User: One aspartate on a strand of the target meets a threonine and two arginines of an antibody Fv. The target is a LytTr DNA-binding domain-containing protein from Mucilaginibacter, possibly just one domain.

Target sequence: MKQLLNFGTDFSLGAEPDNKKIRLVIYKKDLELVCRKTTLMEIKRFLDSTEEKLFKGRLQLLKDHDHILIKAKNEVAGITTRQALYNYLASVS

Starting Fv: VH: EVQLLESGGGLVQPGGSLRLSCAASGFTVSSYTMNWVRQAPGKGLEWVSSIFRRGGPPYYADSLKGRFTISRDNSKNTLYLQMNSLRAEDTAVYYCARSKDPGFDIWGQGTLVTVSS VL: QSVLTQPPSASGTPGQRVTISCTGTSSNSGLNGPVSWYQQLPGTAPKLLIYGDKPGSSGVPNRFSGSKSGTSASLAISGLRSEDFADYYCGTYETSVNQSVFGGGTRLEIK

A model of the two together, with the target as the first chain:
């Protein structure tokens, strides 16, 4: 059983343990679309910083004030809040 | 001075259409997430739609059933709400509002839409 | 999906403290984000009063404060004044449906 952050669309965000890191995954219709290996510390540091964008590849996090846009390729998969993303990450680590 | 001014409300028959405008001054609409919120007479606030600063699709309340479209024209610094297939239950004061984290920090005065035969 | 429940009314006397609750359902994770509070004076547009635990603007008196615990949030108003007669709404962003939601509102009367 995997806890996902659902967006009420075909998309969801998952976080999977990967040794000392985590693997962020964006699913579309329950199929893996893109992924990115990172650490919870890197994400939490980003959320607490003034940086507007995290990651350069096909999975990106973009700030819009307190909202966080989660992008897969050129498509916004979902929009969450800083606090909801914190809470999700805490629940899976 | 930061202001939002709605216009375009009025009396319309059921099944009709109306386009609301929200002119912004003192800030650039493309720099903020923008919203429509409505309030039926004597009732509470109901979120209608949002369009996010950094892209993605607009989002709508389920009750609208695809009848409304939010848009903005950055050259005119104006937010719009196109309302189609209007029903009596759409009668409300319609406010535009600017988002700040994620509360709505600036509101217009509202424009009344009345759907009646 | 998310439903924010507020009592329809509250009352107090000048100088007292009142709290107004805003509760999500057990299936509602919509209170995983910050809760906003809005004041609507009779015949006026809503005004952002509180965002999370912070005032919505520098003009909001310190006697207004917000708190959140679990699936419940509260607006506290201390030192009640006659001008606090208004409707009060909670609001939040619900990730699971990509929607903003409001509570049903609470009419505060000052007796």
């Amino acid at each position: 059983m995997k806890q996902l952050l659902n967006f009420g669309t075909d998309f969801s965000l998952g976080a999977e343990p990967d040794n000392k890191k985590i693997r962020l995954v964006i699913y579309k219709k329950d199929l893996e679309l893109v992924c990115r290996k990172t650490t919870l510390m890197e994400i939490k540091r980003f959320l607490d910083s003034t940086e507007e964008k995290l990651f350069k590849g096909r999975l990106q996090l973009l700030k819009d004030h307190d909202h966080i846009l989660i992008k897969a390729k050129n498509e916004v998969a979902g929009i969450t809040t800083r606090q909801a993303l914190y809470n999700y990450l805490a629940s899976v680590s | 001075e930061v202001q939002l001014l709605e216009s375009g409300g009025g009396l319309v028959q059921p099944g009709g259409s109306l386009r609301l405008s929200c002119a912004a001054s003192g800030f650039t609409v493309s720099s903020y997430t923008m919203n429509w919120v409505r309030q039926a007479p004597g009732k509470g606030l109901e979120w209608v739609s949002s369009i996010f600063r950094r892209g993605g699709p607009p989002y709508y309340a389920d009750s609208l059933k695809g009848r409304f479209t939010i848009s903005r024209d950055n050259s005119k610094n104006t937010l719009y709400l196109q309302m189609n297939s209007l029903r009596a239950e759409d009668t409300a004061v319609y406010y535009c509002a600017r988002s700040k984290d994620p509360g709505f920090d600036i509101w217009g005065q509202g424009t009344l839409v009345t759907v009646s035969s | 999906q998310s439903v924010l429940t507020q009592p329809p009314s509250a009352s107090g006397t000048p100088g007292q403290r009142v709290t107004i609750s805003c509760t999500g359902t057990s299936s509602n994770s919509g209170l995983n984000g910050p809760v906003s509070w809005y004041q609507q004076l009779p015949g006026t547009a809503p005004k952002l009063l509180i965002y999370g635990d912070k005032p919505g603007s520098s003009g909001v008196p310190n006697r207004f404060s917000g708190s959140k615990s679990g699936t419940s949030a509260s607006l506290a108003i201390s030192g009640l004044r006659s001008e606090d007669f208004a409707d009060y709404y909670c609001g939040t962003y619900e990730t699971s449906v990509n929607q903003s939601v409001f509570g049903g509102g609470t009419r505060l009367e000052i007796k």

Expert: That is Asp64. Numbering is sequential along each chain; H: and L: mark the binder's heavy and light chains, and unprefixed residues are the target's. Nothing here has been made or assayed, so structures and outcomes are all predictions. Each mutant is built on and compared with the incumbent, the best design so far.

User: H:Arg54 salt-bridges Glu52 and contacts Lys63, Asp64 and Leu69, while H:Gly55 grazes Leu69 and Val76. Does H:R54V + H:G55L improve binding, or is it a liability?

Expert: It improves predicted binding and becomes the incumbent. Valine rests on Asp64, leucine brushes Leu62 and Leu69, and H:Phe52 and H:Pro57 gain packing. Nonpolar contact apparently outweighs the lost salt bridge.

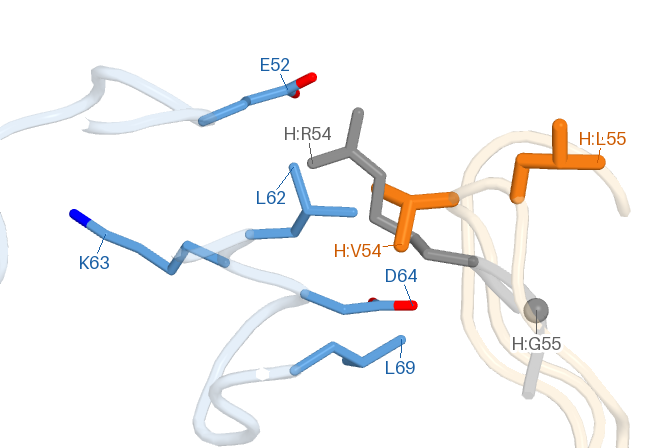
H:R54V + H:G55L near Glu52, Asp64 and Leu69, with old side chains gray, new ones orange and target residues blue. These views use one predicted model apiece and draw its polar contacts as dashes; the discussion ignores those that don't recur across predictions.

User: H:Arg53 pairs with Glu52 and Asp64; H:Asp101 lies against His65 and Asp66. What is the impact of H:R53Q + H:D101Q?

Expert: Predicted binding strength drops sharply, and no reliable pose emerges. Removing the positive charge between two carboxylates is a plausible cause.

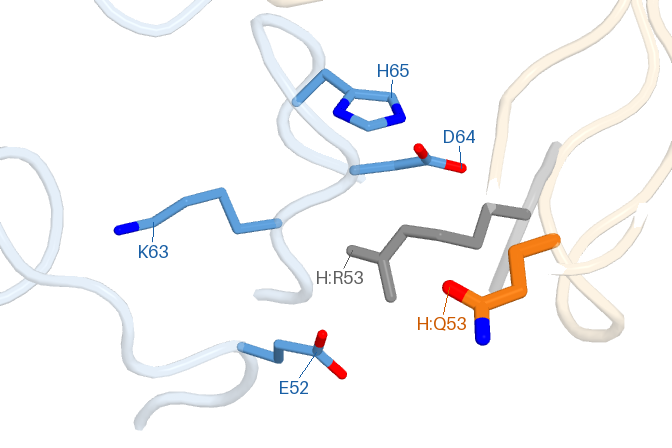
H:R53Q overlaid on the earlier pose, near Glu52 and Asp64.

User: H:Thr33 and H:Val54 contact Asp64, H:Phe52 touches Asp64, His67, Leu69 and Ile79, and H:Asp101 meets His65 and Asp66. Is H:T33N + H:F52W + H:V54L + H:D101S predicted to be an improvement?

Expert: No, a large step backward, with uncertain docking. Bulkier residues may crowd Asp64, but no single replacement can be blamed.

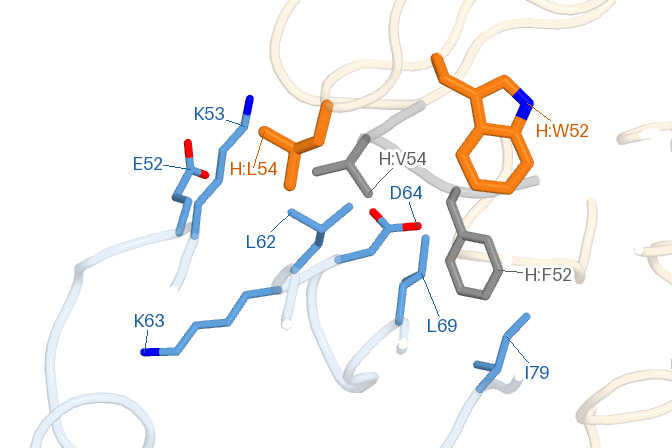
H:V54L + H:F52W near Asp64, Leu69 and Ile79.

User: H:Pro102 skims Asp66; L:Thr95 packs against Leu5, Phe7 and Thr80, hydrogen-bonding the last. Is H:P102I + L:T95N likely to make the binder stickier?

Expert: No, it is predicted to be less sticky, and its placement is unresolved. Asparagine may be too polar for that greasy patch.

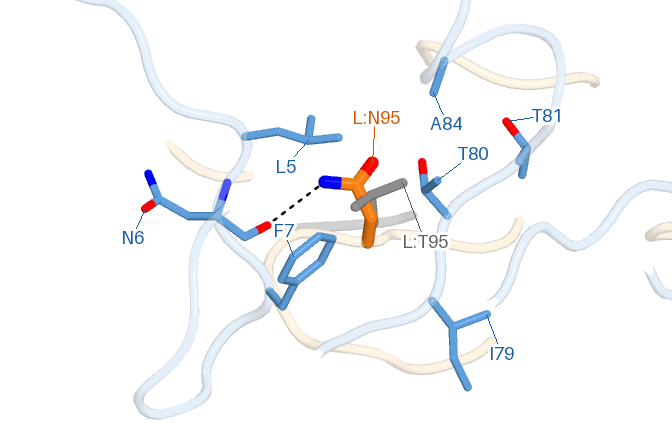
L:T95N near Leu5, Phe7 and Thr80.

User: Does H:F52R + L:T95L help or hurt, given H:Phe52's packing around Ile79 and L:Thr95's beside Phe7?

Expert: It is a severe predicted liability, without a dependable pose. Arginine brings charge to a largely nonpolar surface, and leucine may overfill threonine's space.

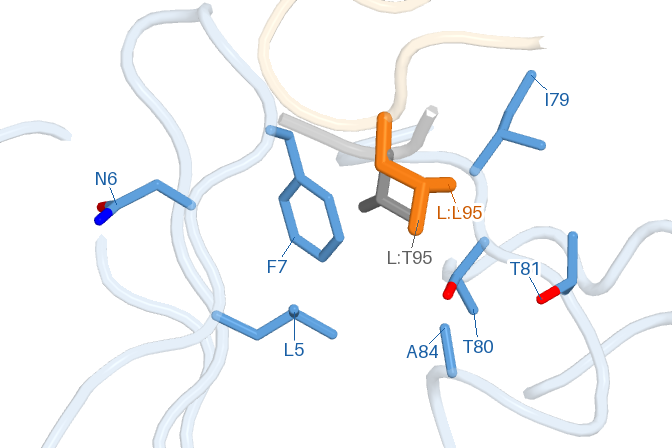
L:T95L near Leu5, Phe7 and Thr80.

User: L:Tyr93 covers His67, Ile79, Thr80 and Thr81 and bonds to Ile79's backbone. L:Ser96 pairs backbones with Gly8. How does L:Y93I + L:S96R affect binding?

Expert: Computed strength falls steeply, and the complex is poorly defined. Isoleucine offers neither a ring nor a hydrogen-bonding side chain, which may explain it.

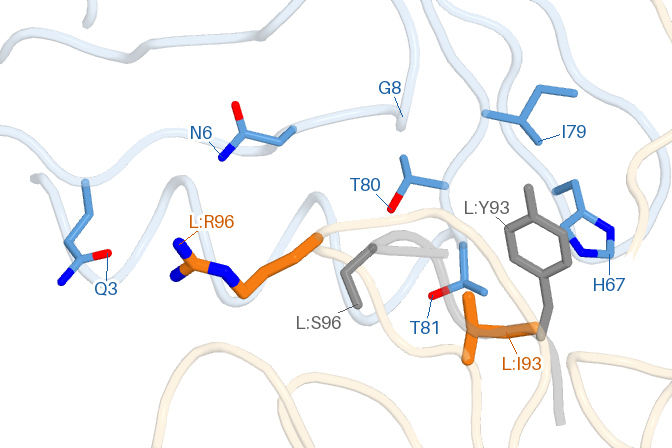
L:Y93I + L:S96R near Gly8, His67 and Ile79.

User: H:Tyr59 leans on Ile79, H:Ser99 grazes His65, H:Asp101 adjoins Asp66 and L:Ser96 holds Gly8. Is H:Y59D + H:S99N + H:D101E + L:S96E expected to beat the incumbent?

Expert: No, it ranks far behind, with no trustworthy arrangement. Extra negative charge probably suits neither Ile79 nor this partly acidic site.

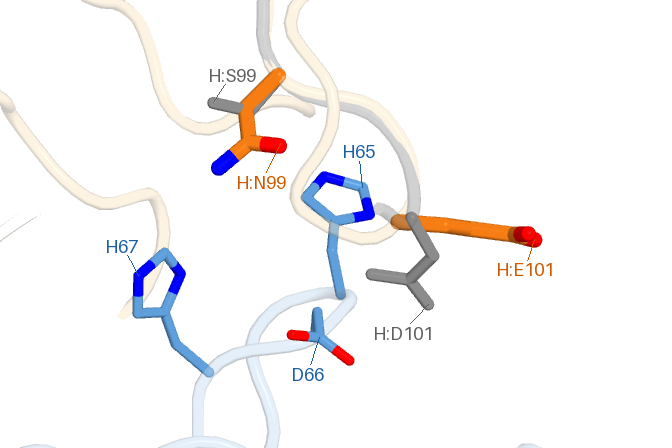
H:D101E + H:S99N overlaid on the earlier pose, near His65 and Asp66.

User: L:Asn98, in CDR-L3, only just reaches Phe7 and Ile79. Is L:N98Q likely to be stickier?

Expert: Yes, much stickier by prediction, and it becomes the incumbent. Glutamine packs against Phe7, Gly78 and Ile79 and hydrogen-bonds Ile79's backbone. One extra methylene seems to bring the amide within reach.

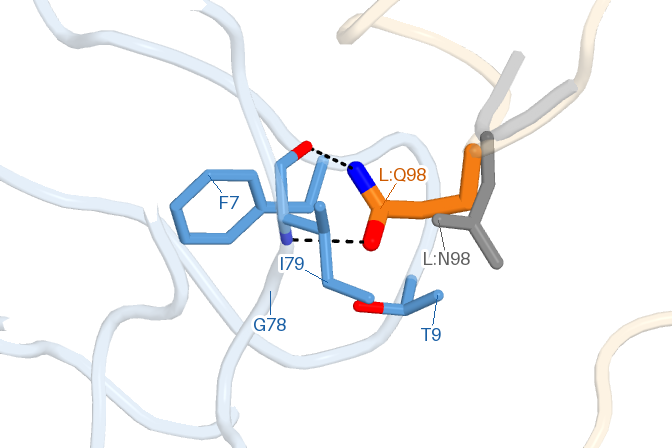
L:N98Q near Phe7, Gly78 and Ile79.

User: In CDR-H3, H:Asp101 now touches Asp66, and H:Pro102 touches Asp66 and His67. Is H:D101G + H:P102T a benefit or a liability?

Expert: A predicted benefit, so both are kept. Glycine lightly contacts His65 through His67, threonine sits on His67, and the light chain gains contacts, though CDR-H2 loses some hydrogen bonds. Relieving repulsion from Asp66 may contribute, but other mutants lacking that charge lose, so it cannot guarantee a gain.

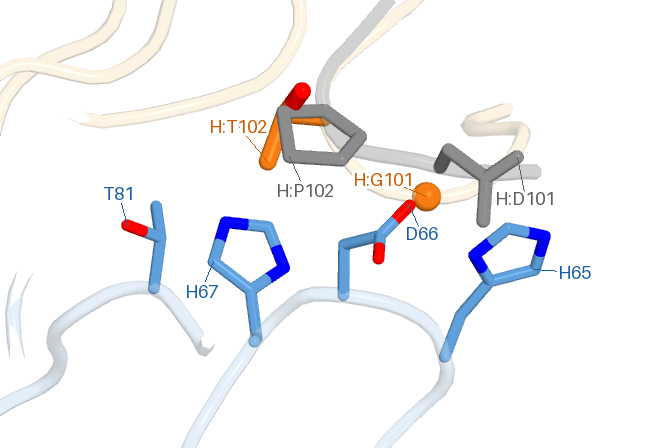
H:D101G + H:P102T near His65, Asp66 and His67.

User: L:Pro34 rests on Asp66, and L:Ser96 still bonds to Gly8. What does L:P34Y + L:S96T do?

Expert: Modelled binding weakens greatly. Both contacts persist, and L:Tyr51 merely slips off His65, which hardly explains such a drop.

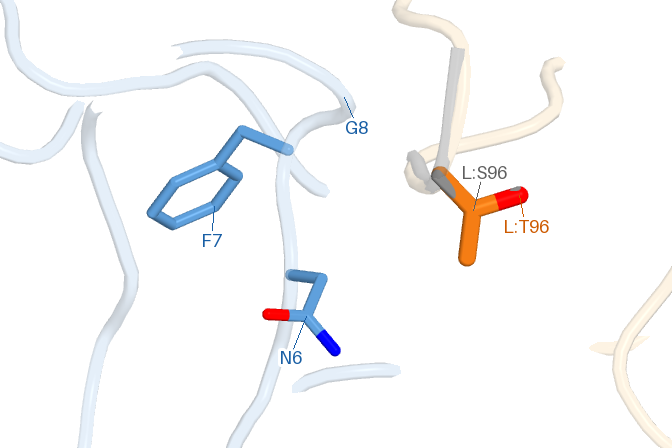
L:S96T near Asn6, Phe7 and Gly8.

User: H:Phe52 lies on His67 and Ile79; framework residue L:Tyr51 touches His65 and hydrogen-bonds Asp66. Is H:F52R + L:Y51T a predicted advance?

Expert: No, a major setback, leaving the binding mode unclear. Losing two aromatic contacts is the likely reason.

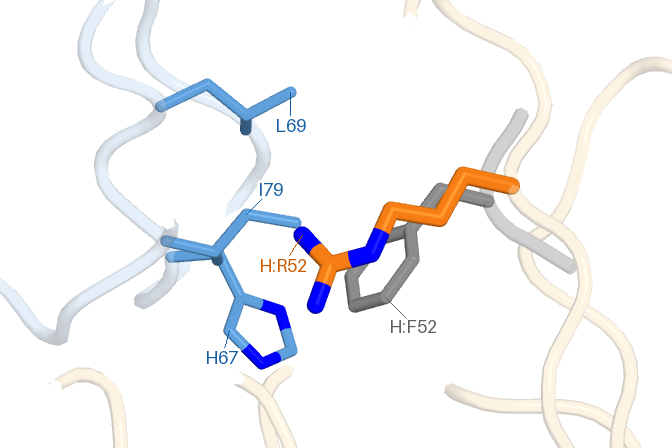
H:F52R overlaid on the earlier pose, near His67, Leu69 and Ile79.

User: L:Tyr93 spans His67 and Ile79 through Thr81, while L:Thr95 meets Leu5, Phe7 and Thr80. Should L:Y93W + L:T95V be stickier?

Expert: No, predicted binding is about unchanged, so the incumbent stays. Tryptophan retains His67 and Ile79, including the backbone bond. Valine keeps threonine's packing without its hydrogen bond, suggesting that shape matters more than the hydroxyl.

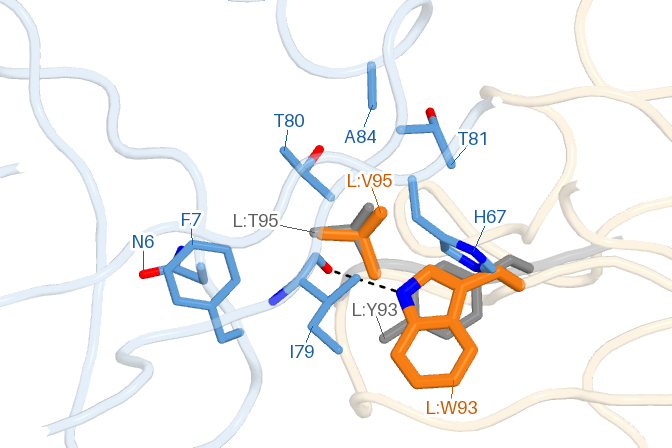
L:Y93W + L:T95V near Phe7, Ile79 and Thr80.

User: With H:Thr102 on His67 and L:Ser96 on Gly8, does H:T102I + L:S96T help or hurt?

Expert: It is a heavy predicted liability. Those contacts survive, but packing on His65 and Leu5 is lost elsewhere. Each replacement also appears in another losing mutant or repeats a losing residue, yet neither is isolated.

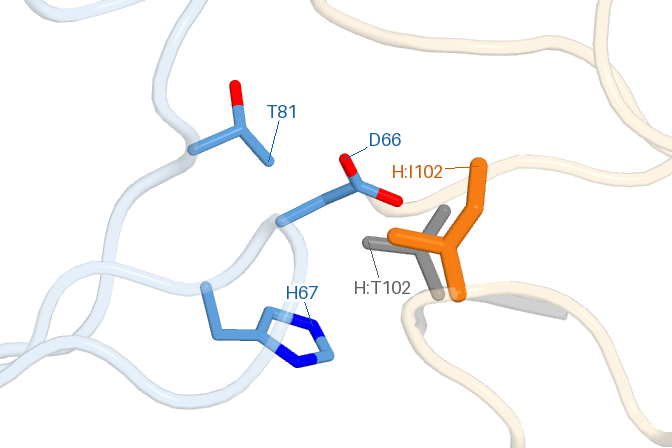
H:T102I near Asp66, His67 and Thr81.

User: L:Asn32, in CDR-L1, has backbone bonds with Thr81 and Ala84, packs against Ala84 and hydrogen-bonds Asn87. What is the effect of L:N32D?

Expert: Predicted strength is essentially unaffected, and it is not kept. Only the Asn87 bond goes, so the backbone probably does most of the work.

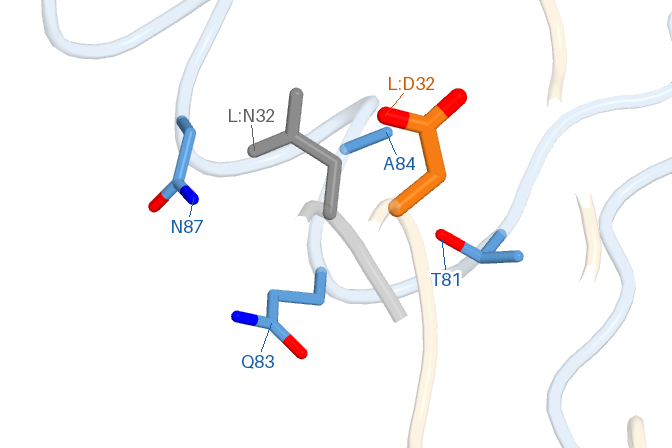
L:N32D near Thr81, Ala84 and Asn87.

User: H:Pro57 has no stable contact, L:Pro34 touches Asp66, L:Tyr93 covers Ile79 and L:Thr95 adjoins Phe7. Is H:P57V + L:P34V + L:Y93W + L:T95V predicted to surpass the incumbent?

Expert: Yes, an improvement, and all four carry forward. H:Val57 reaches Val76, while H:Val54 and H:Leu55 settle onto Leu62. L:Val34 keeps Asp66, L:Trp93 covers His67, Ile79 and Thr81, and L:Val95 keeps its packing. Since the CDR-L3 pair is neutral alone, the proline replacements probably matter, perhaps through added nonpolar contact.

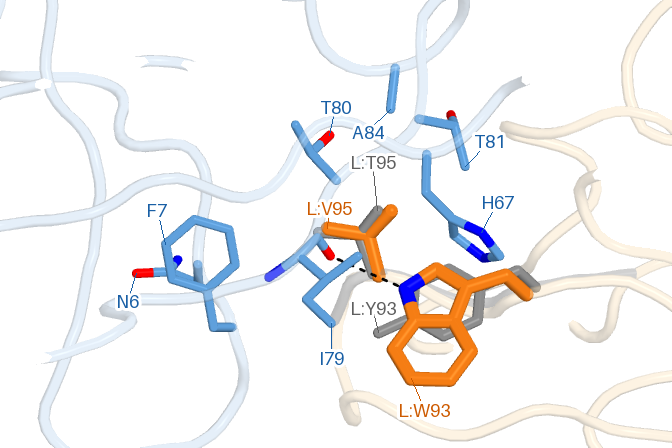
L:Y93W + L:T95V near Phe7, His67 and Ile79.

User: L:Gly33 brushes Thr81 and Gln83. Is L:G33L likely to add stickiness?

Expert: No, the prediction is about level, and the incumbent stands. Leucine finds no lasting partner, and its neighbours lose bonds and packing at little apparent cost.

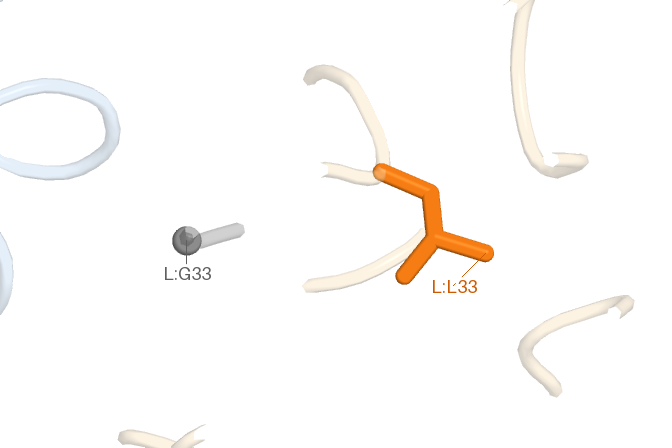
L:G33L, with the old binder overlaid on the new pose and no target residue close enough to draw.

User: H:Val57 touches Val76, and L:Asn32 holds Thr81 and Ala84. Does H:V57M + L:N32W improve binding or impair it?

Expert: Neither; it is predicted to be neutral and is not adopted. Methionine still meets Val76. Tryptophan keeps the Thr81 backbone bond but loses Ala84, and L:Val34 leaves Asp66. These spots seem tolerant of bulk.

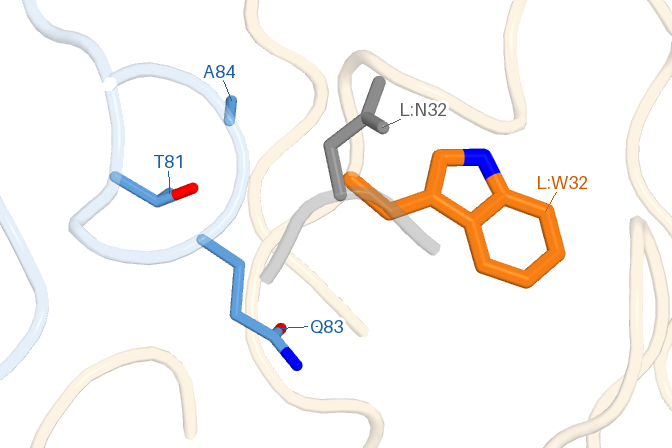
L:N32W near Thr81, Gln83 and Ala84.

User: Which design is best overall?

Expert: The one carrying H:R54V + H:G55L + H:P57V + H:D101G + H:P102T + L:P34V + L:Y93W + L:T95V + L:N98Q. It is predicted to bind far better than the start, with a confidently modelled interface.

Its sequence: VH: EVQLLESGGGLVQPGGSLRLSCAASGFTVSSYTMNWVRQAPGKGLEWVSSIFRVLGVPYYADSLKGRFTISRDNSKNTLYLQMNSLRAEDTAVYYCARSKGTGFDIWGQGTLVTVSS VL: QSVLTQPPSASGTPGQRVTISCTGTSSNSGLNGVVSWYQQLPGTAPKLLIYGDKPGSSGVPNRFSGSKSGTSASLAISGLRSEDFADYYCGTWEVSVQQSVFGGGTRLEIK

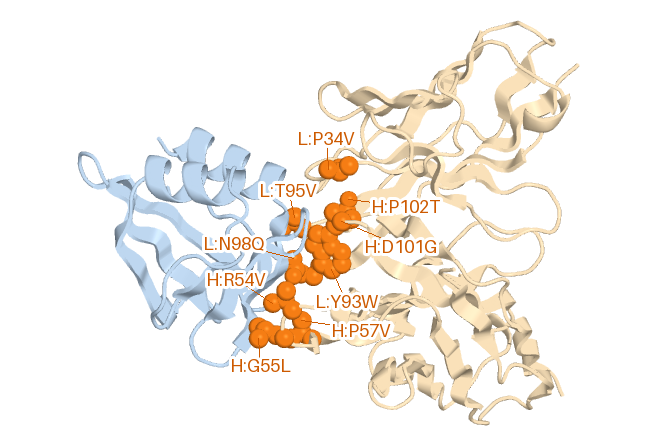
The whole final complex, target pale blue and binder pale orange, with side chains that differ from the start as orange spheres.

User: What does this target want from a binder?

Expert: The predictions favor aromatics over His67 and Ile79: phenylalanine at H:52, and tyrosine or tryptophan at L:93, with H:Tyr59 alongside. Glutamine at L:98, reaching Ile79's backbone, is the clearest single gain. They also favor H:Arg53 against Glu52 and Asp64, H:Thr33 on Asp64, and aliphatic residues at H:54, H:55 and H:57 over Leu62, Leu69 and Val76.

Near Asp66, glycine and threonine at H:101 and H:102 do well together, supported by L:Tyr51. Beside Phe7, L:95 suits compact, branched threonine or valine. L:32 and L:33 are forgiving.

The predictions argue against stripping the aromatics, neutralizing H:Arg53, adding acids or enlarging L:Ser96, although all those warnings come from combined replacements.